# An antibody against an acyl carrier protein, side chain by side chain

This site on an actinomycete acyl carrier protein mixes two kinds of chemistry. A helix displays greasy side chains among polar ones, and the loop after it carries acidic groups. An antibody must cover the nonpolar surface while offering partners to the polar atoms it takes away from water.

Target sequence: MSETTAAPSKEDVVEMISGYRAQVSKADTEDLDSLELAWLLHQAEQRYGVELDLDDADLSRMHTVAGAAQVLADLVGGRGDG

Starting antibody Fv: VH: QVQLVQSGAEVKKPGSSVKVSCKASGYTLSGYFMHWVRQAPGQGLEWIGYIIAALGVAEYNQKFKDKATITADESTNTAYMELSSLRSEDTAVYYCARLGLRSAYWGQGTLVTVSS VL: DIQMTQSPSTLSASVGDRVTITCSASSSVNYVHWYQQKPGKAPKLLIYTTSNLKSGVPARFSGSGSGTEFTLTISSLQPDDFATYYCHQNYELESTFGQGTKVEVK

In silico complex, binder last:
């Protein structure tokens, strides 16, 4: 399966925030703080080329790596590009 | 249509503060990054910082960390930037901007003049 | 943060000239964006993600580059193109602009 066409996975989320975490010397943890989430949303826009239209329910699920991956996968995979 | 409308020009004395507003229409600002950029007379564009209101996050260029405070009021769909301890070198046009991957929307700019 | 350095700072040119502006990043970025600004106006996006023309931008504008070196080219300068041009990186969330290149009539 092509890496460029796959829906976002947990591994993709970790990769997208890894540069930020290295800069601030933070260990890889499941929890995402708000700065990490801001960074993630920016990186996801850059990688997947979409403006993310997230509501409060989406954002409330994105405080973990697993939750963020699921929300991003739903947005990328469920966009109805036909 | 996306529009960013800023508050009017200000003339301030050194040592005072100013708060510039940026009202968004045509979209809900809370889930998007709103940037602030300044341009001193005859000079280039200088990035100040951003806010993304839905996350409660604002970050700043190190140069402006003790100068600028960026906030937003989601109920009025308006972003704000407050400048403190104004000095003459703070004289500039200040822009708010939504800077996306494929699009950019800029406010009209707010001239802040600091003089005795 | 990533510094963007443009060259030249000022460029004198005539209508019909080929104009090239360069932008160097202090470390690798995925894309740059190019803005045009005329006096008294907000900047206008010309090129996004290095090489993609914004809708309504004339085909004489083009962008190229990767890594740390990027260029904006105007293939045949027109009177409407005398302006200041900025490169912009948004790879890190702390975005930065180049210092600008003023293209003025010779």
């Amino acid at each position: 399966m092509s890496e460029t066409t796959a829906a976002p996975s947990k591994e993709d989320v970790v990769e997208m925030i890894s540069g930020y975490r290295a800069q601030v010397s933070k260990a890889d943890t499941e929890d995402l703080d708000s700065l990490e989430l801001a960074w993630l949303l920016h990186q996801a826009e850059q990688r997947y080329g979409v403006e993310l239209d997230l509501d409060d329910a989406d954002l409330s699920r994105m405080h973990t790596v697993a939750g963020a991956a699921q929300v991003l996968a739903d947005l990328v995979g469920g966009r109805g590009d036909g | 249509q996306v529009q960013l409308v800023q508050s009017g020009a200000e003339v301030k004395k050194p040592g005072s503060s100013v708060k510039v507003s940026c009202k968004a229409s045509g979209y809900t600002l809370s889930g998007y990054f709103m940037h602030w950029v300044r341009q001193a007379p005859g000079q280039g564009l200088e990035w100040i910082g951003y806010i993304i209101a839905a996350l409660g996050v604002a970050e700043y260029n190190q140069k402006f960390k003790d100068k600028a405070t960026i906030t937003a009021d989601e109920s009025t769909n308006t972003a704000y930037m407050e400048l403190s301890s104004l000095r003459s070198e703070d004289t500039a046009v200040y822009y708010c901007a939504r800077l996306g991957l494929r699009s950019a929307y800029w406010g009209q700019g707010t001239l802040v003049t600091v003089s005795s | 943060d990533i510094q963007m350095t443009q060259s030249p700072s000022t460029l004198s040119a005539s209508v019909g000239d080929r104009v090239t502006i360069t932008c160097s990043a202090s470390s690798s970025v995925n894309y740059v964006h190019w803005y045009q600004q005329k006096p008294g106006k907000a900047p206008k996006l010309l090129i996004y993600t290095t090489s993609n023309l914004k809708s309504g931008v004339p085909a004489r504008f083009s962008g190229s580059g990767s890594g740390t070196e990027f260029t904006l080219t105007i293939s045949s300068l027109q009177p409407d193109d005398f302006a200041t041009y900025y490169c912009h990186q948004n790879y890190e969330l702390e975005s930065t602009f180049g210092q600008g290149t003023k293209v003025e009539v010779k």

Residues are numbered sequentially along each chain. All structures and effects here are computational predictions, judged at the interface rather than measured. Each round alters the parent, the best design so far.

At the start, heavy-chain CDR-H2 covers the target helix around S34 and L35, heavy-chain F33 and light-chain CDR-L3 meet its middle, and CDR-H3 reaches target loop residue E51.

## The helix face and the acidic loop

Round 1 combines heavy-chain F33V with light-chain N30D, and the design ranks far lower. In the parent, F33 rests on target A38 and H42, and N30 hydrogen-bonds to target Q46. The variant cannot be placed reliably on the target. Either the lost ring or the added charge could be responsible.

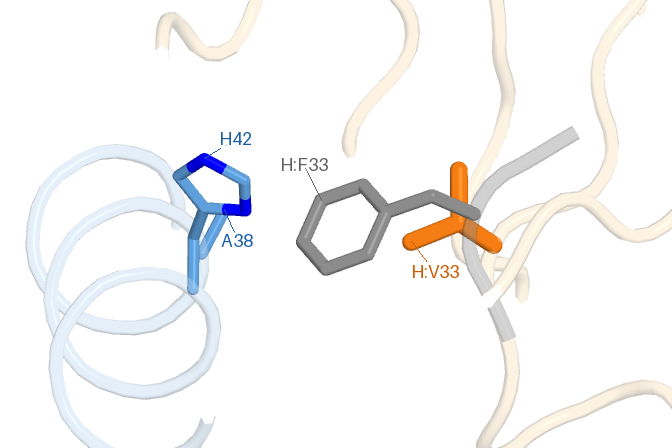
Heavy-chain F33V beside target A38 and H42, with the old side chain gray, the new one orange and target residues blue. Dashes in these pictures mark polar contacts in a single prediction; the text counts only contacts that most of the models share.

In round 2, heavy-chain R102K leaves the ranking about level. Arginine only grazes target G49, whereas lysine hydrogen-bonds to the G49 backbone and uses its own backbone to bond with target E51. Extra hydrogen bonds need not bring an advantage, perhaps because they replace bonds to water. The parent stays.

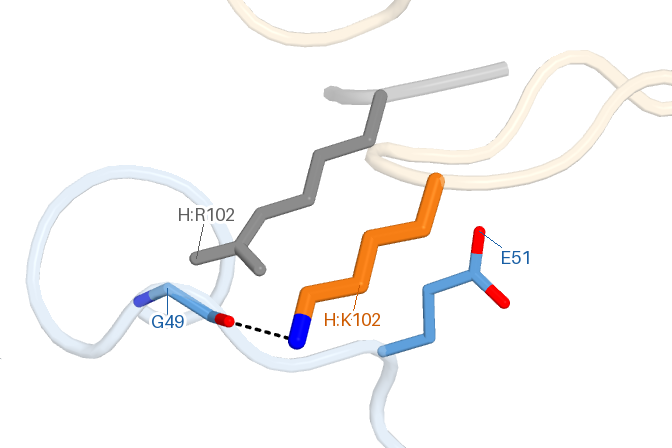
Heavy-chain R102K with target G49 and E51.

Round 3 makes heavy-chain Y32H, and the predicted effect is positive. Tyrosine has no steady contact with the target, but histidine hydrogen-bonds to target D53. A ring NH is a natural donor for a carboxylate, which plausibly explains the gain. H32 is carried forward.

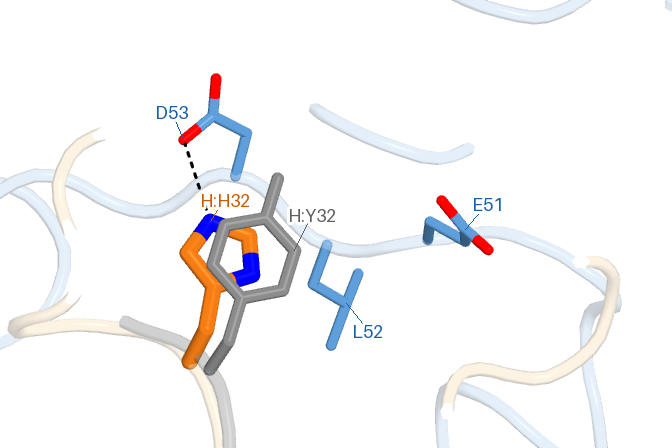
Heavy-chain Y32H with target E51, L52 and D53.

## Along the helix

Round 4 pairs heavy-chain L101H with light-chain L93Y, which is predicted to be severely damaging. H101 keeps leucine's contacts with target Q46 and G49 and adds E45. Y93, however, leaves target A38, W39 and H42 for Y20, while heavy-chain F33 loses target A38 and heavy-chain E59 loses target L35. The larger tyrosine may not fit against the helix, though neither change is tested alone.

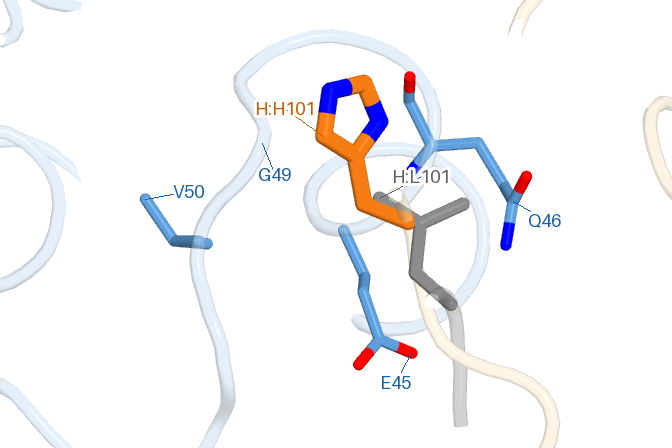
Heavy-chain L101H with target E45, Q46, G49 and V50.

With heavy-chain L55M and V57I, round 5 ranks much lower. I57 touches target S34 and L35, as valine does. M55 still lies against target L37 and A38 and touches S34, but the hydrogen bond from its backbone to S34 is gone. Even conservative changes may shift a loop enough to break such a bond.

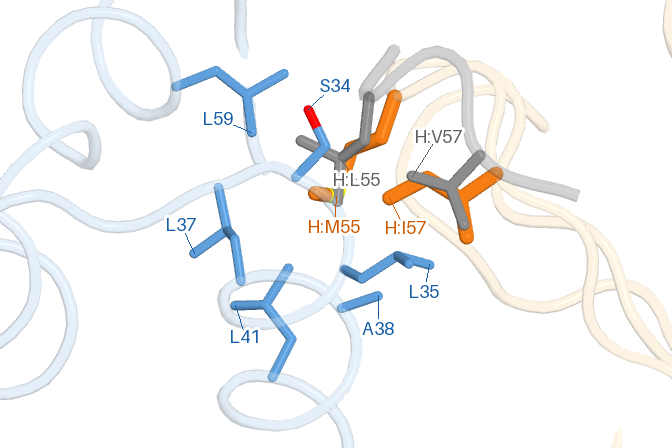
Heavy-chain L55M and V57I with target S34, L35, L37 and A38.

Round 6 tries heavy-chain F33H alone, and the predicted effect is strongly negative. In this parent, phenylalanine covers target A38, L41 and H42; with histidine, no dependable arrangement of the complex emerges. Histidine is aromatic but smaller and more polar, so the patch seems to need a large nonpolar face.

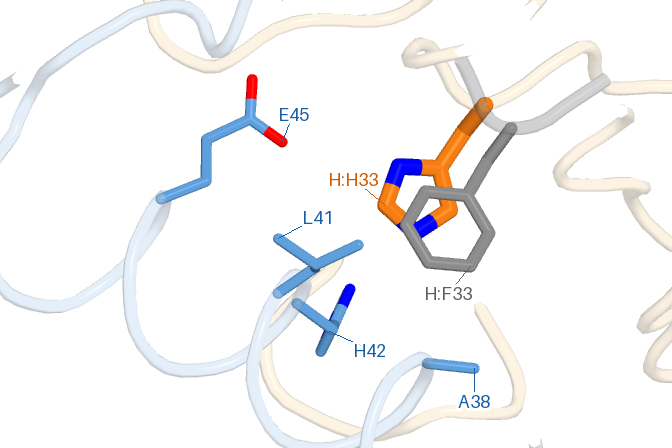
Heavy-chain F33H with target A38, L41, H42 and E45.

Light-chain Y31F and L93I, in round 7, rank lower. F31 settles against target Q46, which tyrosine only brushes. I93 keeps target W39 but trades A38 and H42 for Y20. As in round 4, heavy-chain F33 loses target A38 and heavy-chain E59 loses target L35. The repetition suggests that leucine's shape matters at light-chain 93, although both rounds include a second change.

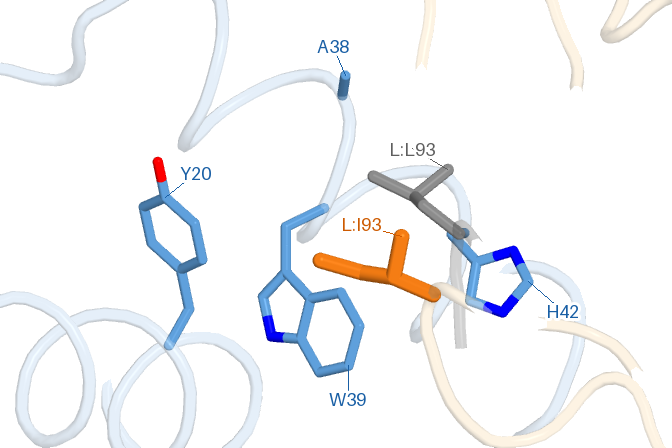
Light-chain L93I with target Y20, A38, W39 and H42.

## The surface around target L35

Round 8 introduces heavy-chain V57Q, predicted to be highly damaging. Glutamine still meets target S34 and L35, but sets a polar amide where valine offers only hydrocarbon. Elsewhere, light-chain L93 loses target A38, and heavy-chain E74 comes near the similarly charged target D56. These shifts may contribute, but the local contacts do not explain so large a drop.

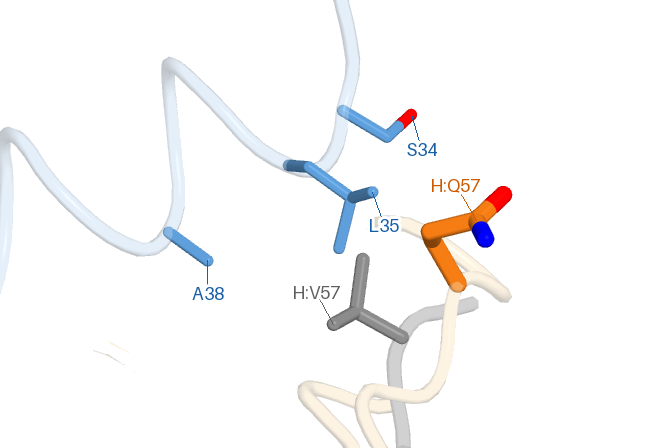
Heavy-chain V57Q with target S34, L35 and A38.

In round 9, heavy-chain E59I ranks below the parent. Glutamate lies against target L35, which isoleucine scarcely reaches. Despite new contacts elsewhere, heavy-chain F33 loses target A38, and light-chain L93 loses target A38 and H42. A charged side chain can pack with its carbon stem, and a greasier, branched replacement may lack the reach.

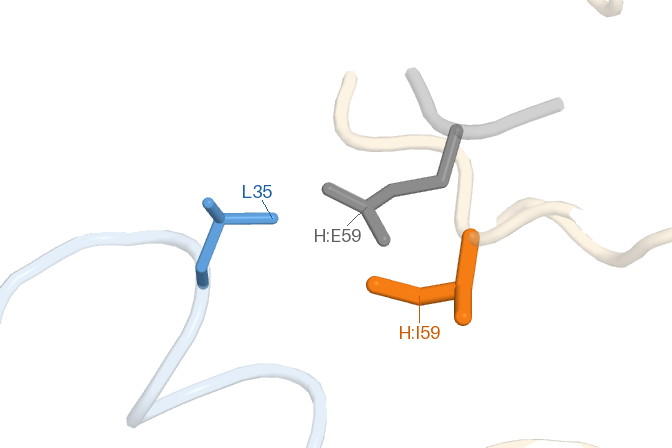
Heavy-chain E59I with target L35.

## Target D53 and the sides of the helix

Round 10 makes heavy-chain H32G, with a large negative predicted effect. The hydrogen bond to target D53 disappears, and glycine finds no lasting contact. Heavy-chain F33 and light-chain L93 also lose target A38. Together with round 3, this supports a role for the histidine's bond, though glycine may also loosen the loop.

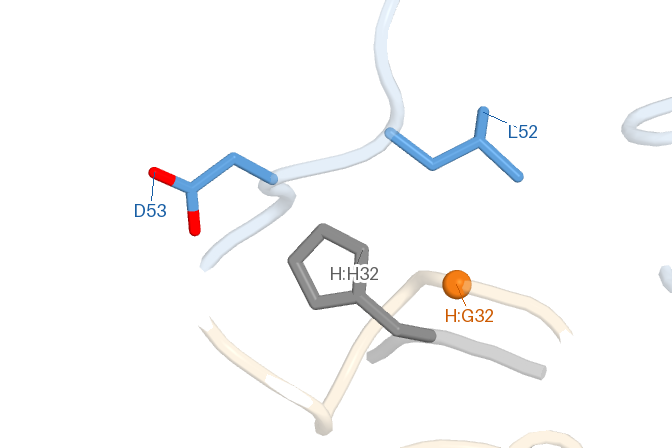
Heavy-chain H32G with target L52 and D53.

Light-chain E92S, in round 11, is predicted to be tolerated, ranking about the same. Glutamate skims target H42 in this parent, while serine rests against target W39. That contact brings no clear benefit, and the change is not kept.

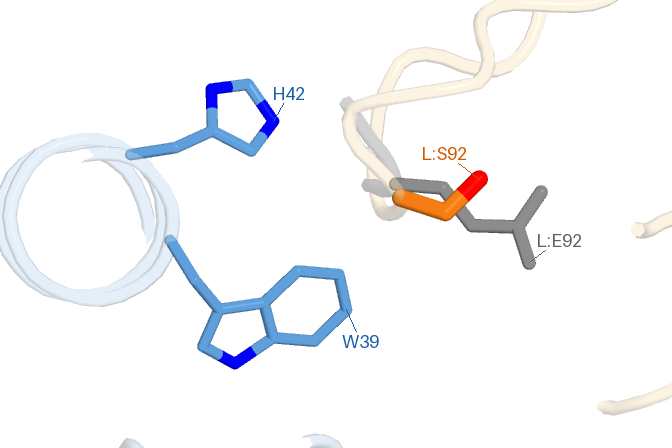
Light-chain E92S with target W39 and H42.

Round 12 joins heavy-chain L55Q to light-chain E92Q and ranks far lower. The parent's L55 covers target L37 and A38 and bonds through its backbone to target S34, whereas E92 hardly meets target H42. The variant's placement is too uncertain to read contacts from. An amide on leucine's greasy patch is the likelier cause, but it is not isolated.

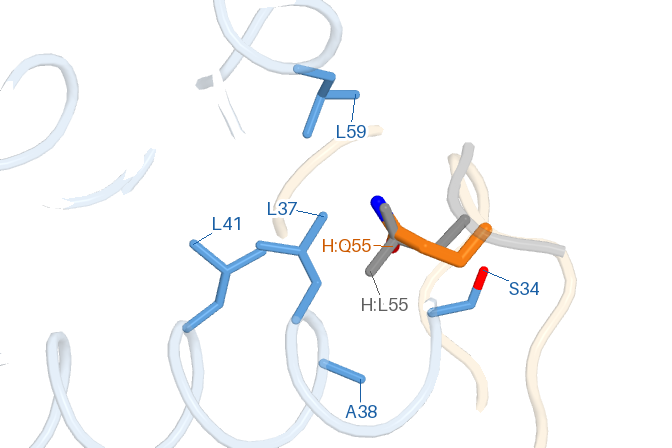
Heavy-chain L55Q with target S34, L37, A38, L41 and L59.

## Target E51 and W39

Round 13 combines heavy-chain R102L with light-chain E92N, and the pair is predicted to be advantageous. In the current parent, R102 hydrogen-bonds to the backbone of target G49 but sits near the positive target R79. Leucine removes that like-charge pairing, lies against target E51 and bonds to it through the backbone. The backbones of heavy-chain L101 and S103 gain bonds to E51 too.

Meanwhile, light-chain N92 exchanges a glancing contact with target H42 for packing against W39, although light-chain L93 loses target A38. Closer engagement of E51 is a plausible source of the gain, but the credit cannot be divided. Both changes enter the parent.

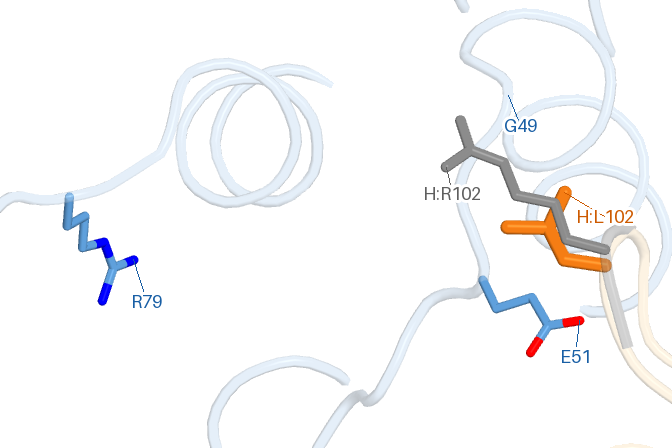
Heavy-chain R102L with target G49, E51 and R79.

In round 14, light-chain N92G ranks lower. Asparagine leans on target W39, while glycine only grazes W39 and H42. Light-chain L93 picks up W39, evidently without compensating. A side chain at 92 may supply packing, restrain the loop, or both.

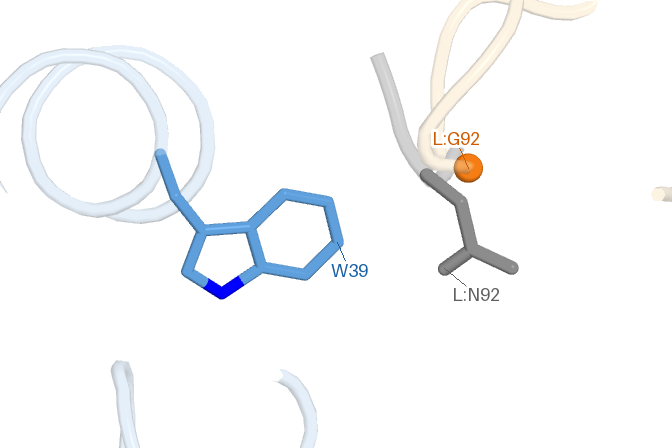
Light-chain N92G with target W39.

## The patch at target A38, L41 and H42

Round 15 brings heavy-chain F33M and light-chain L93G, and the predicted effect is sharply negative. In the parent, F33 covers target A38 and H42, and L93 also meets H42. With a flexible chain replacing the ring and the leucine side chain gone, the complex has no trustworthy geometry, possibly because H42 loses support from both chains.

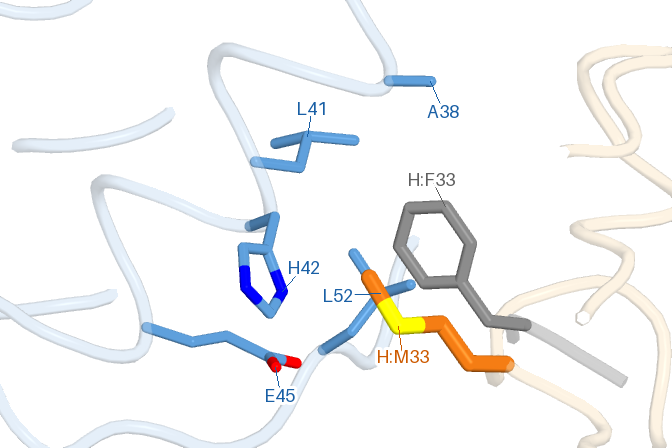
Heavy-chain F33M with target A38, L41, H42, E45 and L52.

Heavy-chain F33L and E59Y, in round 16, are predicted to be very damaging. The parent's F33 contacts target A38 and H42, and its E59 contacts target L35; where the variant sits is uncertain. Leucine may be a poor substitute for a flat ring, but the bulky tyrosine could also be responsible.

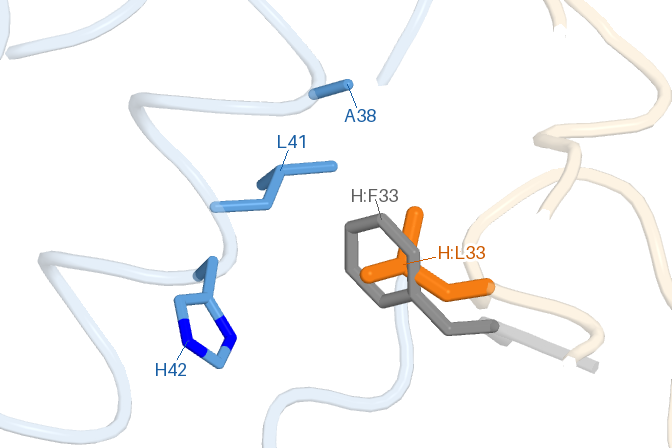
Heavy-chain F33L with target A38, L41 and H42.

Round 17 makes heavy-chain I52F, which ranks higher. Isoleucine only just reaches target A38 and L41, whereas phenylalanine sits against L41. The larger nonpolar side chain probably fills space that isoleucine leaves open. F52 is kept.

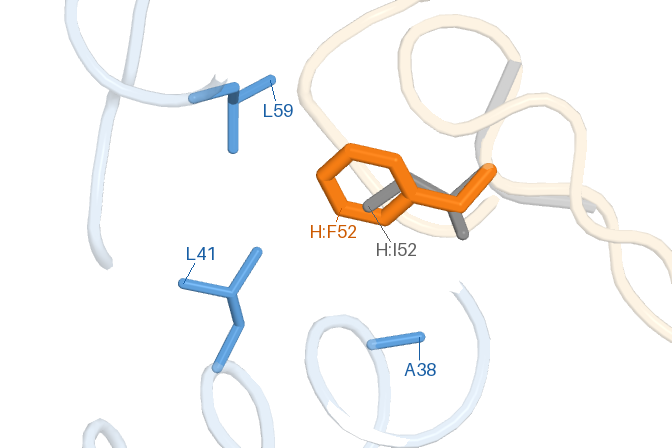
Heavy-chain I52F with target A38, L41 and L59.

## The whole interface

The best design carries heavy-chain Y32H, I52F and R102L with light-chain E92N. It ranks far higher than the start, and its interface is predicted with confidence.

Final sequence: VH: QVQLVQSGAEVKKPGSSVKVSCKASGYTLSGHFMHWVRQAPGQGLEWIGYIFAALGVAEYNQKFKDKATITADESTNTAYMELSSLRSEDTAVYYCARLGLLSAYWGQGTLVTVSS VL: DIQMTQSPSTLSASVGDRVTITCSASSSVNYVHWYQQKPGKAPKLLIYTTSNLKSGVPARFSGSGSGTEFTLTISSLQPDDFATYYCHQNYNLESTFGQGTKVEVK

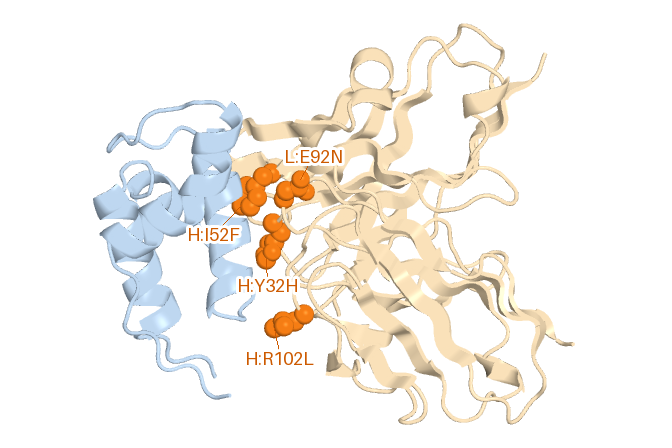
The whole final complex, with the target pale blue, the binder pale orange and side chains that differ from the start as orange spheres.

On the helix, the predictions favor closely fitted nonpolar side chains: heavy-chain F33 on target A38 and H42, heavy-chain F52 on target L41, heavy-chain L55 and V57 across target S34 to A38, and light-chain L93 on target W39 and H42. Heavy-chain E59 suits target L35 better than isoleucine does, and light-chain N92 is preferred to glycine beside target W39.

On the acidic loop, they favor hydrogen-bond donors. Heavy-chain H32 pairs with target D53, while target E51 meets a salt bridge from heavy-chain R98 and the backbone of heavy-chain 101 to 103. Heavy-chain 102 needs no positive charge, and leucine serves there.

The predictions argue against polar replacements at heavy-chain 33 and 57, and against glycine at heavy-chain 32 or light-chain 92. Less certainly, because the evidence comes from paired changes, they also disfavor giving up the ring at heavy-chain 33 or replacing the leucines at heavy-chain 55 and light-chain 93.